Side-chain recognition between a minibinder and PhnG

The target is the phosphonate metabolism protein PhnG from Pseudomonadota.

Target sequence: MTPTQRHRVLALTPHTRLLSVWQTLGIQTSHRCVRGPETGMAMVRGRMGGSGSAFNLGEMTLTRASVMLEDGSLGHGWVAGRDQDQAELIALIDACARHESWARRIDTELVEPLAQALEEERAQASRQAAATRVDFFTMVRGE

Starting binder sequence: SSRDWVQRMAKEAIQIIQKYAERIRAAGGALSDEELDDMLDEMWEEMLEAMREMDEMEVRRELRRQ

Predicted starting complex, target first:
Amino acid sequence: MTPTQRHRVLALTPHTRLLSVWQTLGIQTSHRCVRGPETGMAMVRGRMGGSGSAFNLGEMTLTRASVMLEDGSLGHGWVAGRDQDQAELIALIDACARHESWARRIDTELVEPLAQALEEERAQASRQAAATRVDFFTMVRGE
Amino acid sequence: SSRDWVQRMAKEAIQIIQKYAERIRAAGGALSDEELDDMLDEMWEEMLEAMREMDEMEVRRELRRQ
Repeated sequence: MTPTQRHRVLALTPHTRLLSVWQTLGIQTSHRCVRGPETGMAMVRGRMGGSGSAFNLGEMTLTRASVMLEDGSLGHGWVAGRDQDQAELIALIDACARHESWARRIDTELVEPLAQALEEERAQASRQAAATRVDFFTMVRGE
Repeated sequence: SSRDWVQRMAKEAIQIIQKYAERIRAAGGALSDEELDDMLDEMWEEMLEAMREMDEMEVRRELRRQ
């Protein structure tokens, strides 16, 4: 499993569920935040048609964190929104996954079960997922 | 500042979104639901990889200055 595939599953998982499953792995290590956790906002700007003026399309809120384990292993996490605990937890998991033995356990005991749960939830909420995709394609096509 | 890093990430994300928007337009509406899902997954993975690379480079640069 790639780091980006793992990150997507972790970011889509609610914080309390992610923390609960993470704790069952029993991985004992200390970490420190080397950056964040911190929340920031940016205006998404663009130009429409032949207008010479830039304008705002909306606001984007992101939260990020970077952590370092005692052995110097570095991990990064970020999420849409303001959940600083989630960004830090994702960063911790990312740092631990730099170690192959922990990465294997993380993939099989944490990420794969959560990915399956998310897929089952998507199947049950197919109308909502389809509506979200239609909204994205409308924005992409300029509608 | 905290605003500056979000703006750098947003600019990278916008460039990736525009790239995939052009691919979708070039397909002219011929993509199946499965093909659209695959392209969205690919776009998302590219965005995550770019963000991870930005974070890694920035943090390692900061640590070297210490």

All structures and binding effects described here are predicted by computation, and none is measured.

1. The starting binder is the first reference. This mutant has alanine in place of Met51, which rests on target Trp78, and aspartate in place of Glu56, which hydrogen-bonds to target His76 and pairs with target Arg98. Predicted affinity decreases, and neither edit is kept. Ala51 still meets Trp78 and Asp56 holds His76, but the Arg98 salt bridge disappears, perhaps because aspartate is too short.

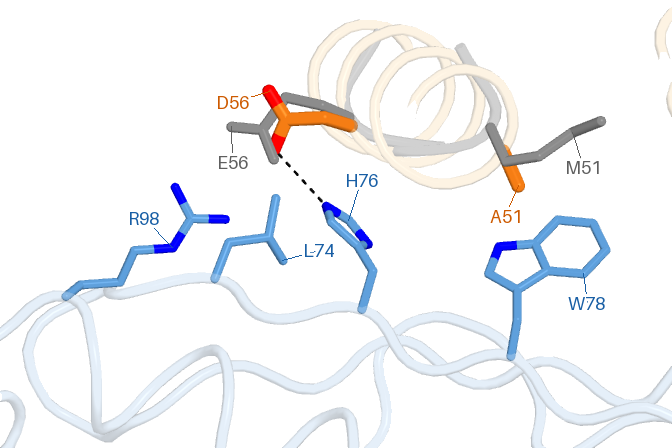
Aspartate in place of Glu56 and alanine in place of Met51 near target His76, Trp78 and Arg98, with old side chains gray, new ones orange and target residues blue. Here and below, any dashes link polar atoms that lie close in one sampled model; some don't hold up in repeat predictions, and the text doesn't count them.

2. Lysine is tried in place of Arg60, which lies against target Leu74 and near the like charge of target Arg98. Predicted affinity is essentially unchanged, and the reference stands. Lysine only grazes Leu74, so that contact may matter little.

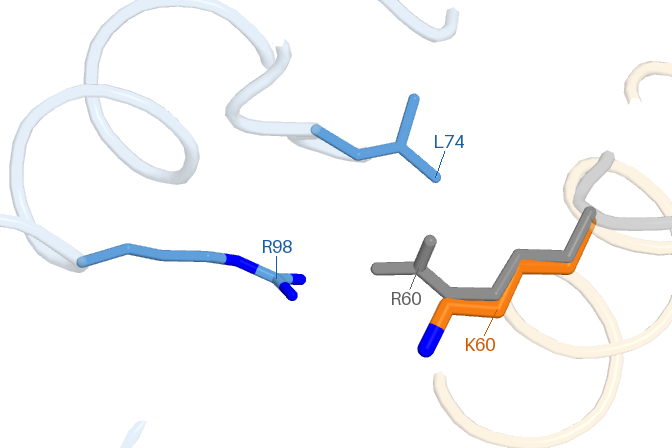
Lysine in place of Arg60, with target Leu74 and Arg98.

3. The binder takes asparagine in place of Asp41 and methionine in place of Trp44, both partners of target Arg8, plus alanine in place of its own Arg64, which has no lasting contact. Predicted affinity stays about level, and the edits are dropped. A hydrogen bond replaces the salt bridge to Arg8, Met44 takes over the packing, and binder Asp37 pairs with target Arg122. These exchanges may roughly balance.

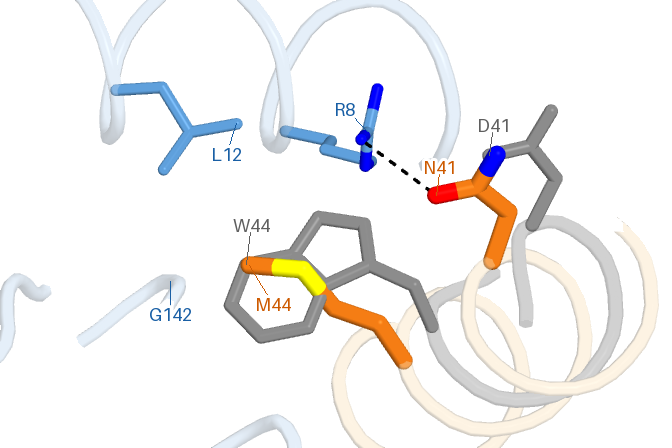
Methionine in place of Trp44 and asparagine in place of Asp41, with target Arg8 and Leu12.

4. This mutant carries glycine in place of Asp33, leucine in place of Met51 and methionine in place of Glu56. The old residues respectively brush target Arg133, contact Trp78, and engage His76 and Arg98. The combination is predicted to weaken binding greatly and is discarded. No reliable bound arrangement emerges; removing the carboxylate at 56 is one possible cause.

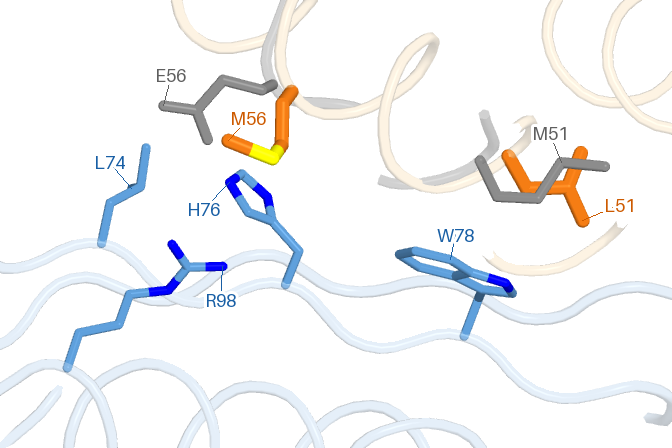
Methionine in place of Glu56 and leucine in place of Met51, with target His76, Trp78 and Arg98.

5. The edits are leucine in place of Trp5, tyrosine in place of Gln7 and lysine in place of Asp41. Trp5 spreads across target Glu38, Gly40, Leu62, Thr63 and Arg64, Gln7 skims target Ala42, and Asp41 pairs with target Arg8. Predicted affinity decreases sharply, and the reference is retained. The binder's placement becomes uncertain. Losing the broad indole ring and facing an arginine with lysine could each contribute.

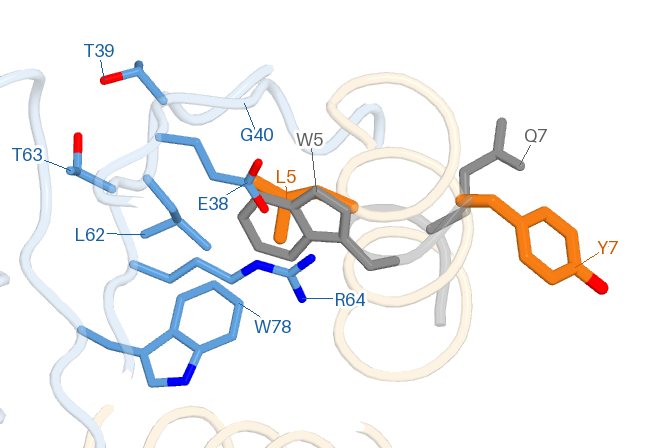
Leucine in place of Trp5 and tyrosine in place of Gln7, with target Glu38, Gly40, Leu62 and Arg64.

6. Asparagine goes in place of Asp33 and tryptophan in place of Leu63, residues in slight contact with target Arg133 and Met68 respectively. The pair is predicted to weaken binding and is set aside. Trp63 lies against target Arg32, Val34 and Met68, while Asn33 remains peripheral. The enlarged contact does not explain the decrease.

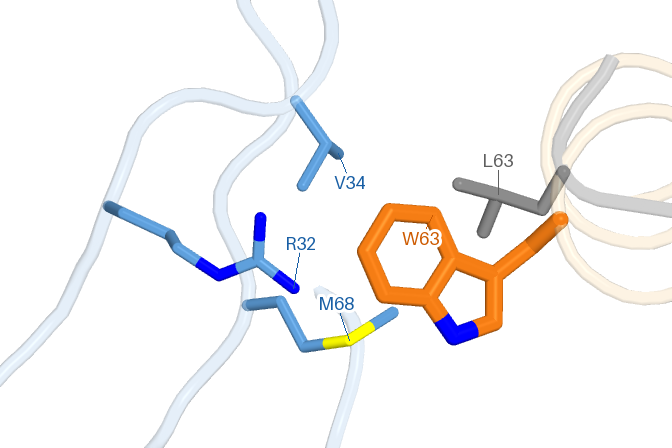
Tryptophan in place of Leu63, with target Arg32, Val34 and Met68.

7. This mutant has proline in place of Val6, methionine in place of Trp44 and tryptophan in place of Arg52. Val6 covers target Gly40 to Ala42, Trp44 meets target Arg8, and Arg52 pairs with target Asp94 while near the like charges of target Arg6 and Arg98. Predicted affinity increases, making this the reference. Pro6 keeps Gly40 and Met41, Met44 adds target Leu12, and Trp52 rests against target His76 and Arg98 while hydrogen-bonding to Asp94. Added packing and less repulsion may help, although binder Glu56 loses its Arg98 salt bridge and no edit is isolated.

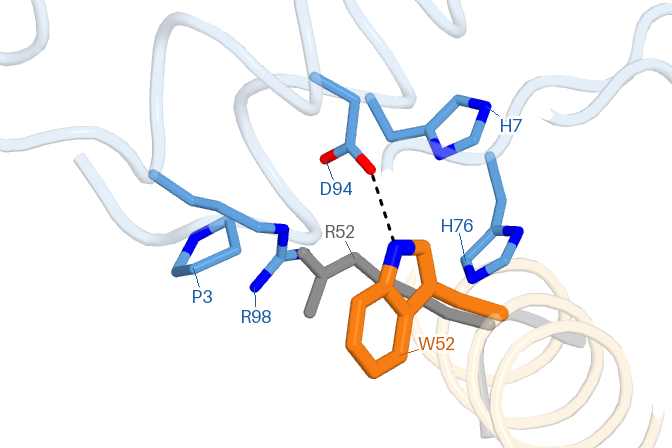
Tryptophan in place of Arg52, with target His76, Asp94 and Arg98.

8. The sole edit is arginine in place of Glu56, the hydrogen-bond partner of target His76. Predicted affinity decreases steeply, so glutamate stays. Arginine loses the bond and scarcely reaches the histidine. A positive charge probably also suits the neighborhood of target Arg98 poorly.

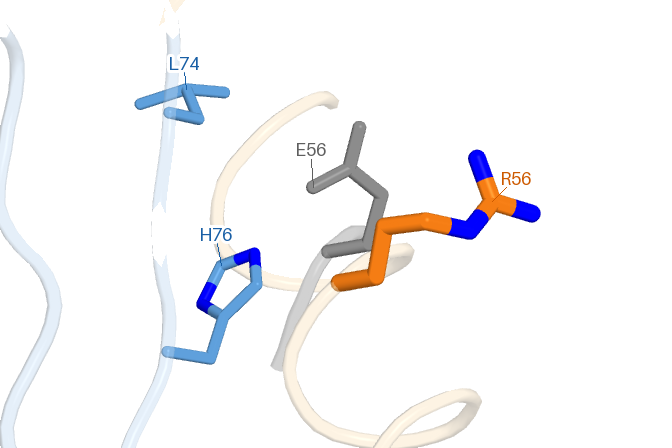
Arginine in place of Glu56, with target Leu74 and His76.

9. Valine returns in place of Pro6 and arginine in place of Trp52, with leucine in place of Ile17. The outgoing residues touch target Gly40 and Met41; His76, Asp94 and Arg98; and Met139, respectively. Predicted affinity hardly moves, and the reference holds. Val6 regains Ala42, Leu17 meets target Phe137, and salt bridges return from binder Arg52 to Asp94 and binder Glu56 to Arg98. Neither Pro6 nor Trp52 appears indispensable, which leaves the source of mutant 7's gain unsettled.

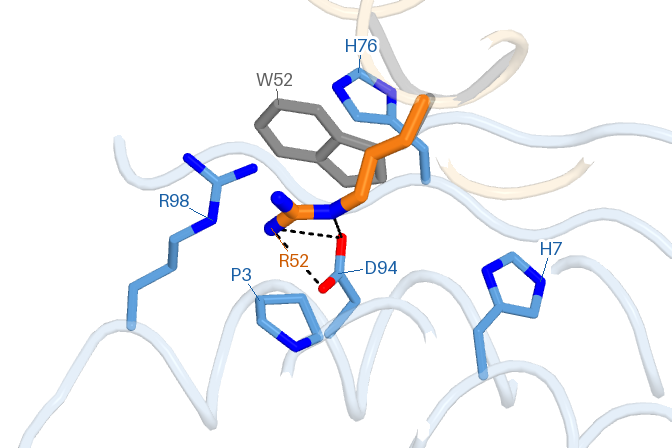
Arginine in place of Trp52, with target His76, Asp94 and Arg98.

10. The binder receives tryptophan in place of Glu58, which bridges target Arg35 and Arg64, and leucine in place of Val59, which sits among target Arg35, Leu74 and His76. These edits are predicted to weaken binding severely and are dropped. No dependable complex is modelled. Lost charge pairing and crowding by larger side chains are both plausible causes.

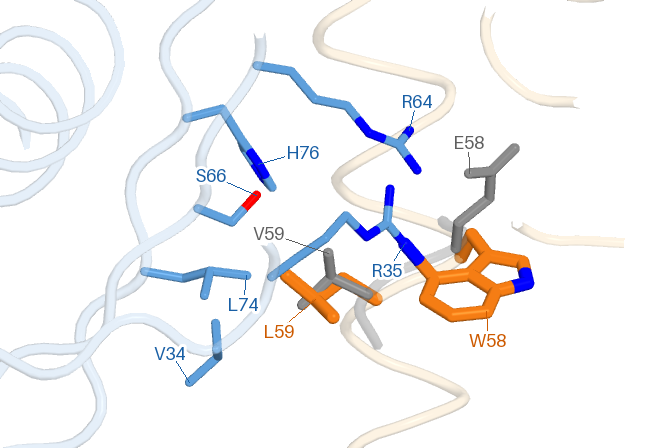
Leucine in place of Val59 and tryptophan in place of Glu58, with target Arg35, Arg64, Leu74 and His76.

11. This mutant has methionine in place of Ile24, valine in place of Glu45 and glutamine in place of Asp55. Ile24 has no persistent partner, Glu45 touches target Thr4 and Gln5 and pairs with target Arg8, and Asp55 pairs with target Arg35 beside His76. Predicted affinity decreases, leaving the reference intact. Met24 finds target Phe137, Val45 keeps only Thr4, and Gln55 leans on target Arg64 and His76. Both salt bridges vanish, and the lost hold on Arg8 may be part of the cost.

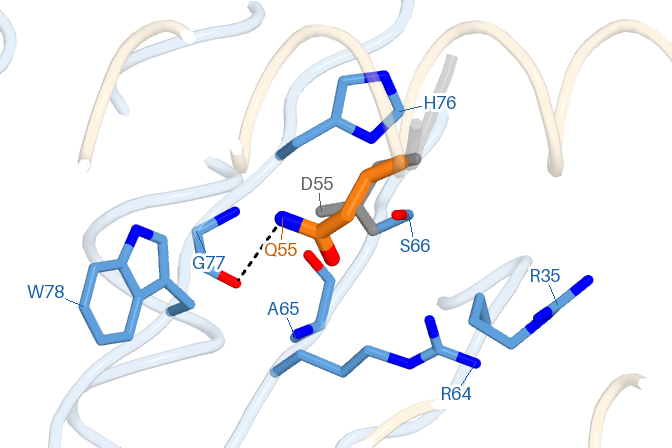
Glutamine in place of Asp55, with target Arg35, Arg64 and His76.

12. Glutamate is put in place of Leu36, which has no stable contact, and proline in place of Glu58, the partner of target Arg35 and Arg64. Predicted affinity decreases greatly, and neither is adopted. Glu36 pairs with target Arg133 and Arg141, but Pro58 gives up both of its predecessor's salt bridges. That loss, perhaps with proline distorting the helix, seems to outweigh the new pairs.

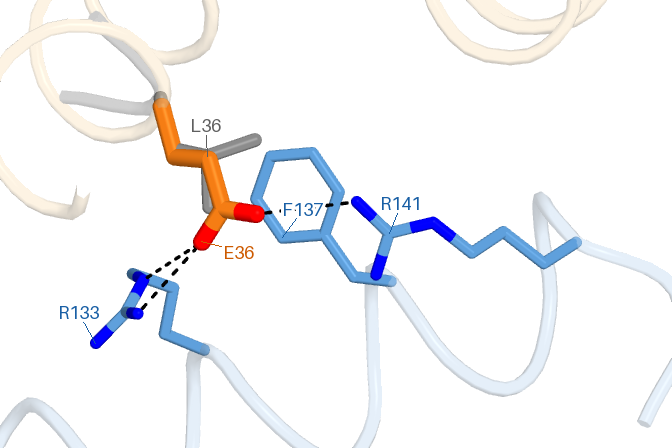
Glutamate in place of Leu36, with target Arg133, Phe137 and Arg141.

13. The edits are leucine in place of Gln7, which hydrogen-bonds to the backbone of target Met43, and aspartate in place of Glu22, which has no regular partner. They are predicted to weaken binding and are not kept. Asp22 also finds no partner, and Leu7 merely grazes target Ala42. Leucine's side chain cannot form the hydrogen bond, a likely contributor.

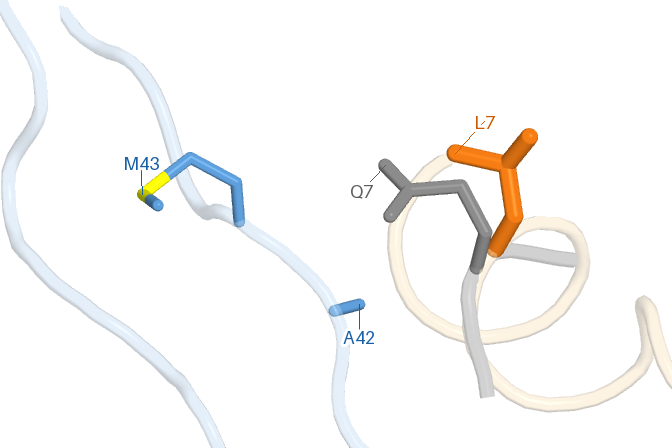
Leucine in place of Gln7, with target Ala42 and Met43.

14. Glycine alone is tried in place of Met44, which lies against target Arg8 and Leu12. Predicted affinity decreases sharply, so methionine remains. Glycine reaches neither residue, and binder Asp41 and Glu45 also lose packing with Arg8. A substantial side chain probably supports this whole patch, and glycine may loosen the helix too.

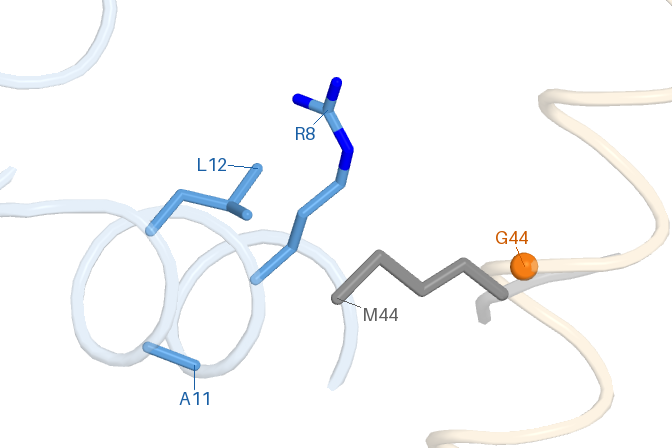
Glycine in place of Met44, with target Arg8, Ala11 and Leu12.

15. This mutant has only alanine in place of Met51, the neighbor of target Trp78. The edit is predicted to strengthen binding and joins the reference. Alanine preserves the Trp78 contact, and binder Gln18 gains one with target Phe55. A methyl group may let the helix settle more comfortably against the ring. In hindsight, Asp56 is the likelier liability in mutant 1, although the background differs.

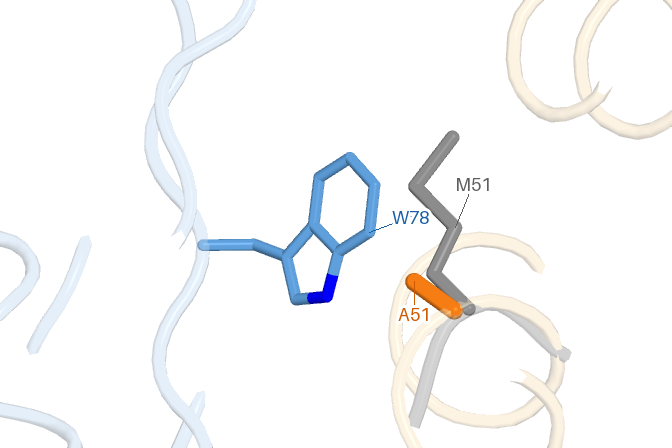
Alanine in place of Met51, with target Trp78.

16. Glycine goes in place of Ala13, which lightly touches target Met60. Predicted affinity decreases, and alanine is retained. The small contact disappears, and glycine's lower helix propensity may matter as much.

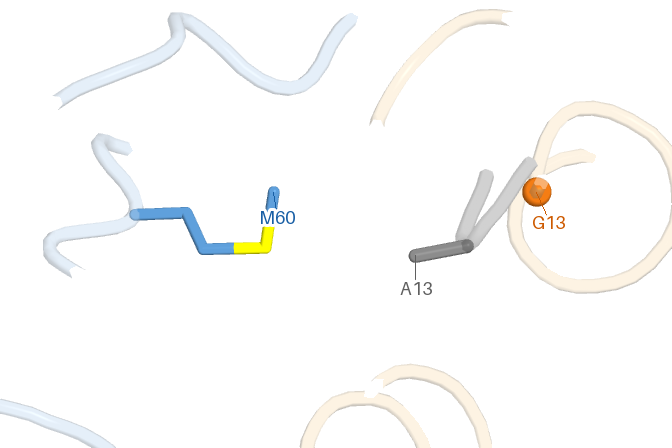
Glycine in place of Ala13, with target Met60.

17. The binder takes tyrosine in place of Met44, which meets target Arg8 and Leu12, and methionine in place of Ala51, beside target Trp78. The pair is predicted to weaken binding greatly and is discarded. Both positions keep their partners, but binder Glu45 loses its salt bridge to Arg8. Undoing the previous gain at 51 probably contributes. Tyrosine may also fit poorly, though tryptophan was accommodated at 44 earlier.

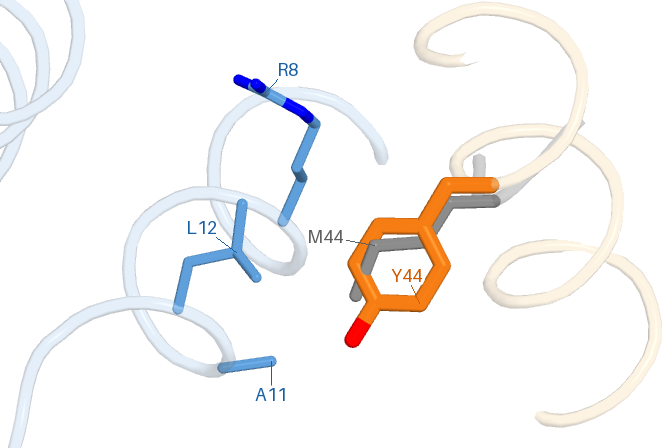
Tyrosine in place of Met44, with target Arg8, Ala11 and Leu12.

18. This mutant carries alanine in place of Met9, which contacts target Leu62 and Trp78, and proline in place of Asp55, which pairs with target Arg35 and Arg64 beside His76. Predicted affinity decreases drastically, and the reference stands. The model gives no trustworthy docking. Lost hydrophobic packing and a proline within the helix could each be responsible.

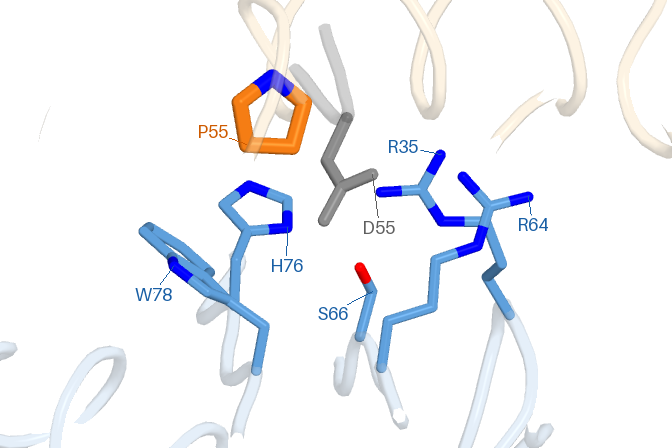
Proline in place of Asp55, with target Arg35, Arg64, His76 and Trp78.

19. The edits are methionine in place of Ile17, now against target Phe55, and serine in place of Asp55, which touches target His76 and pairs with target Arg35 and Arg64. Predicted affinity increases, and both are carried forward. Met17 just brushes target Met60. Ser55 gives up the salt bridges but keeps His76 and hydrogen-bonds to target Trp78, as the backbone of binder Ala51 now does. A small polar group may fit here better than a charge, though the two edits are not separated.

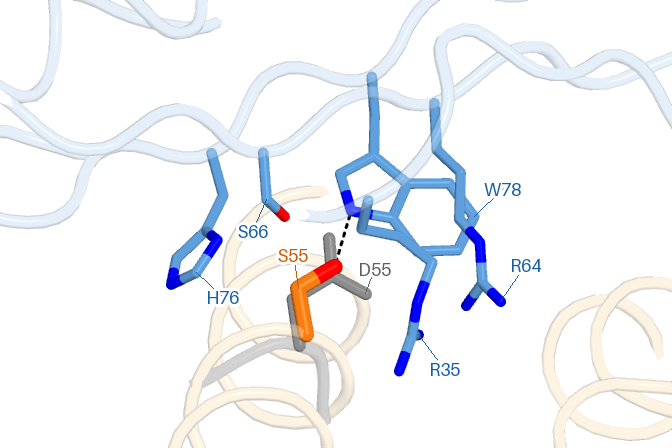
Serine in place of Asp55, with target Arg35, Arg64, His76 and Trp78.

Mutant 19 is the best design overall, with a confidently modelled interface and predicted affinity far above that of the starting binder. It carries Pro6, Met17, Met44, Ala51, Trp52 and Ser55.

Final binder sequence: SSRDWPQRMAKEAIQIMQKYAERIRAAGGALSDEELDDMLDEMMEEMLEAAWEMSEMEVRRELRRQ

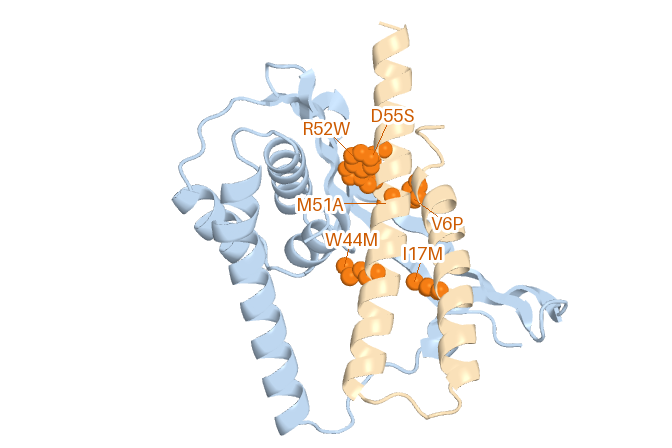
The final complex, with the target pale blue, the binder pale orange and side chains that differ from the start as orange spheres.

The predictions favor a binder that surrounds target Trp78 with large hydrophobic side chains from its first helix, Trp5 and Met9, and small ones from its second, Ala51 and Ser55. Around target Arg8 and Leu12 they favor a substantial nonpolar residue at binder position 44, flanked by Glu45 and either Asp41 or a neutral hydrogen-bonding substitute.

Along the target's strands, the favored binder residues are Glu56 for hydrogen bonding to His76, Glu58 for pairing with Arg35 and Arg64, and compact Val59 against Leu74. Binder positions 6, 52 and 60 appear more tolerant. Single edits directly support the choices at 13, 44, 51 and 56, while most others rest on combined edits and modelled contacts.

The predictions disfavor glycine at helical contact positions, proline within the second helix, and positive charge at binder position 56 and possibly 41. Extra contacts at the margins, such as those of binder Glu36 or Trp63, are not enough to raise predicted affinity in the combinations tried.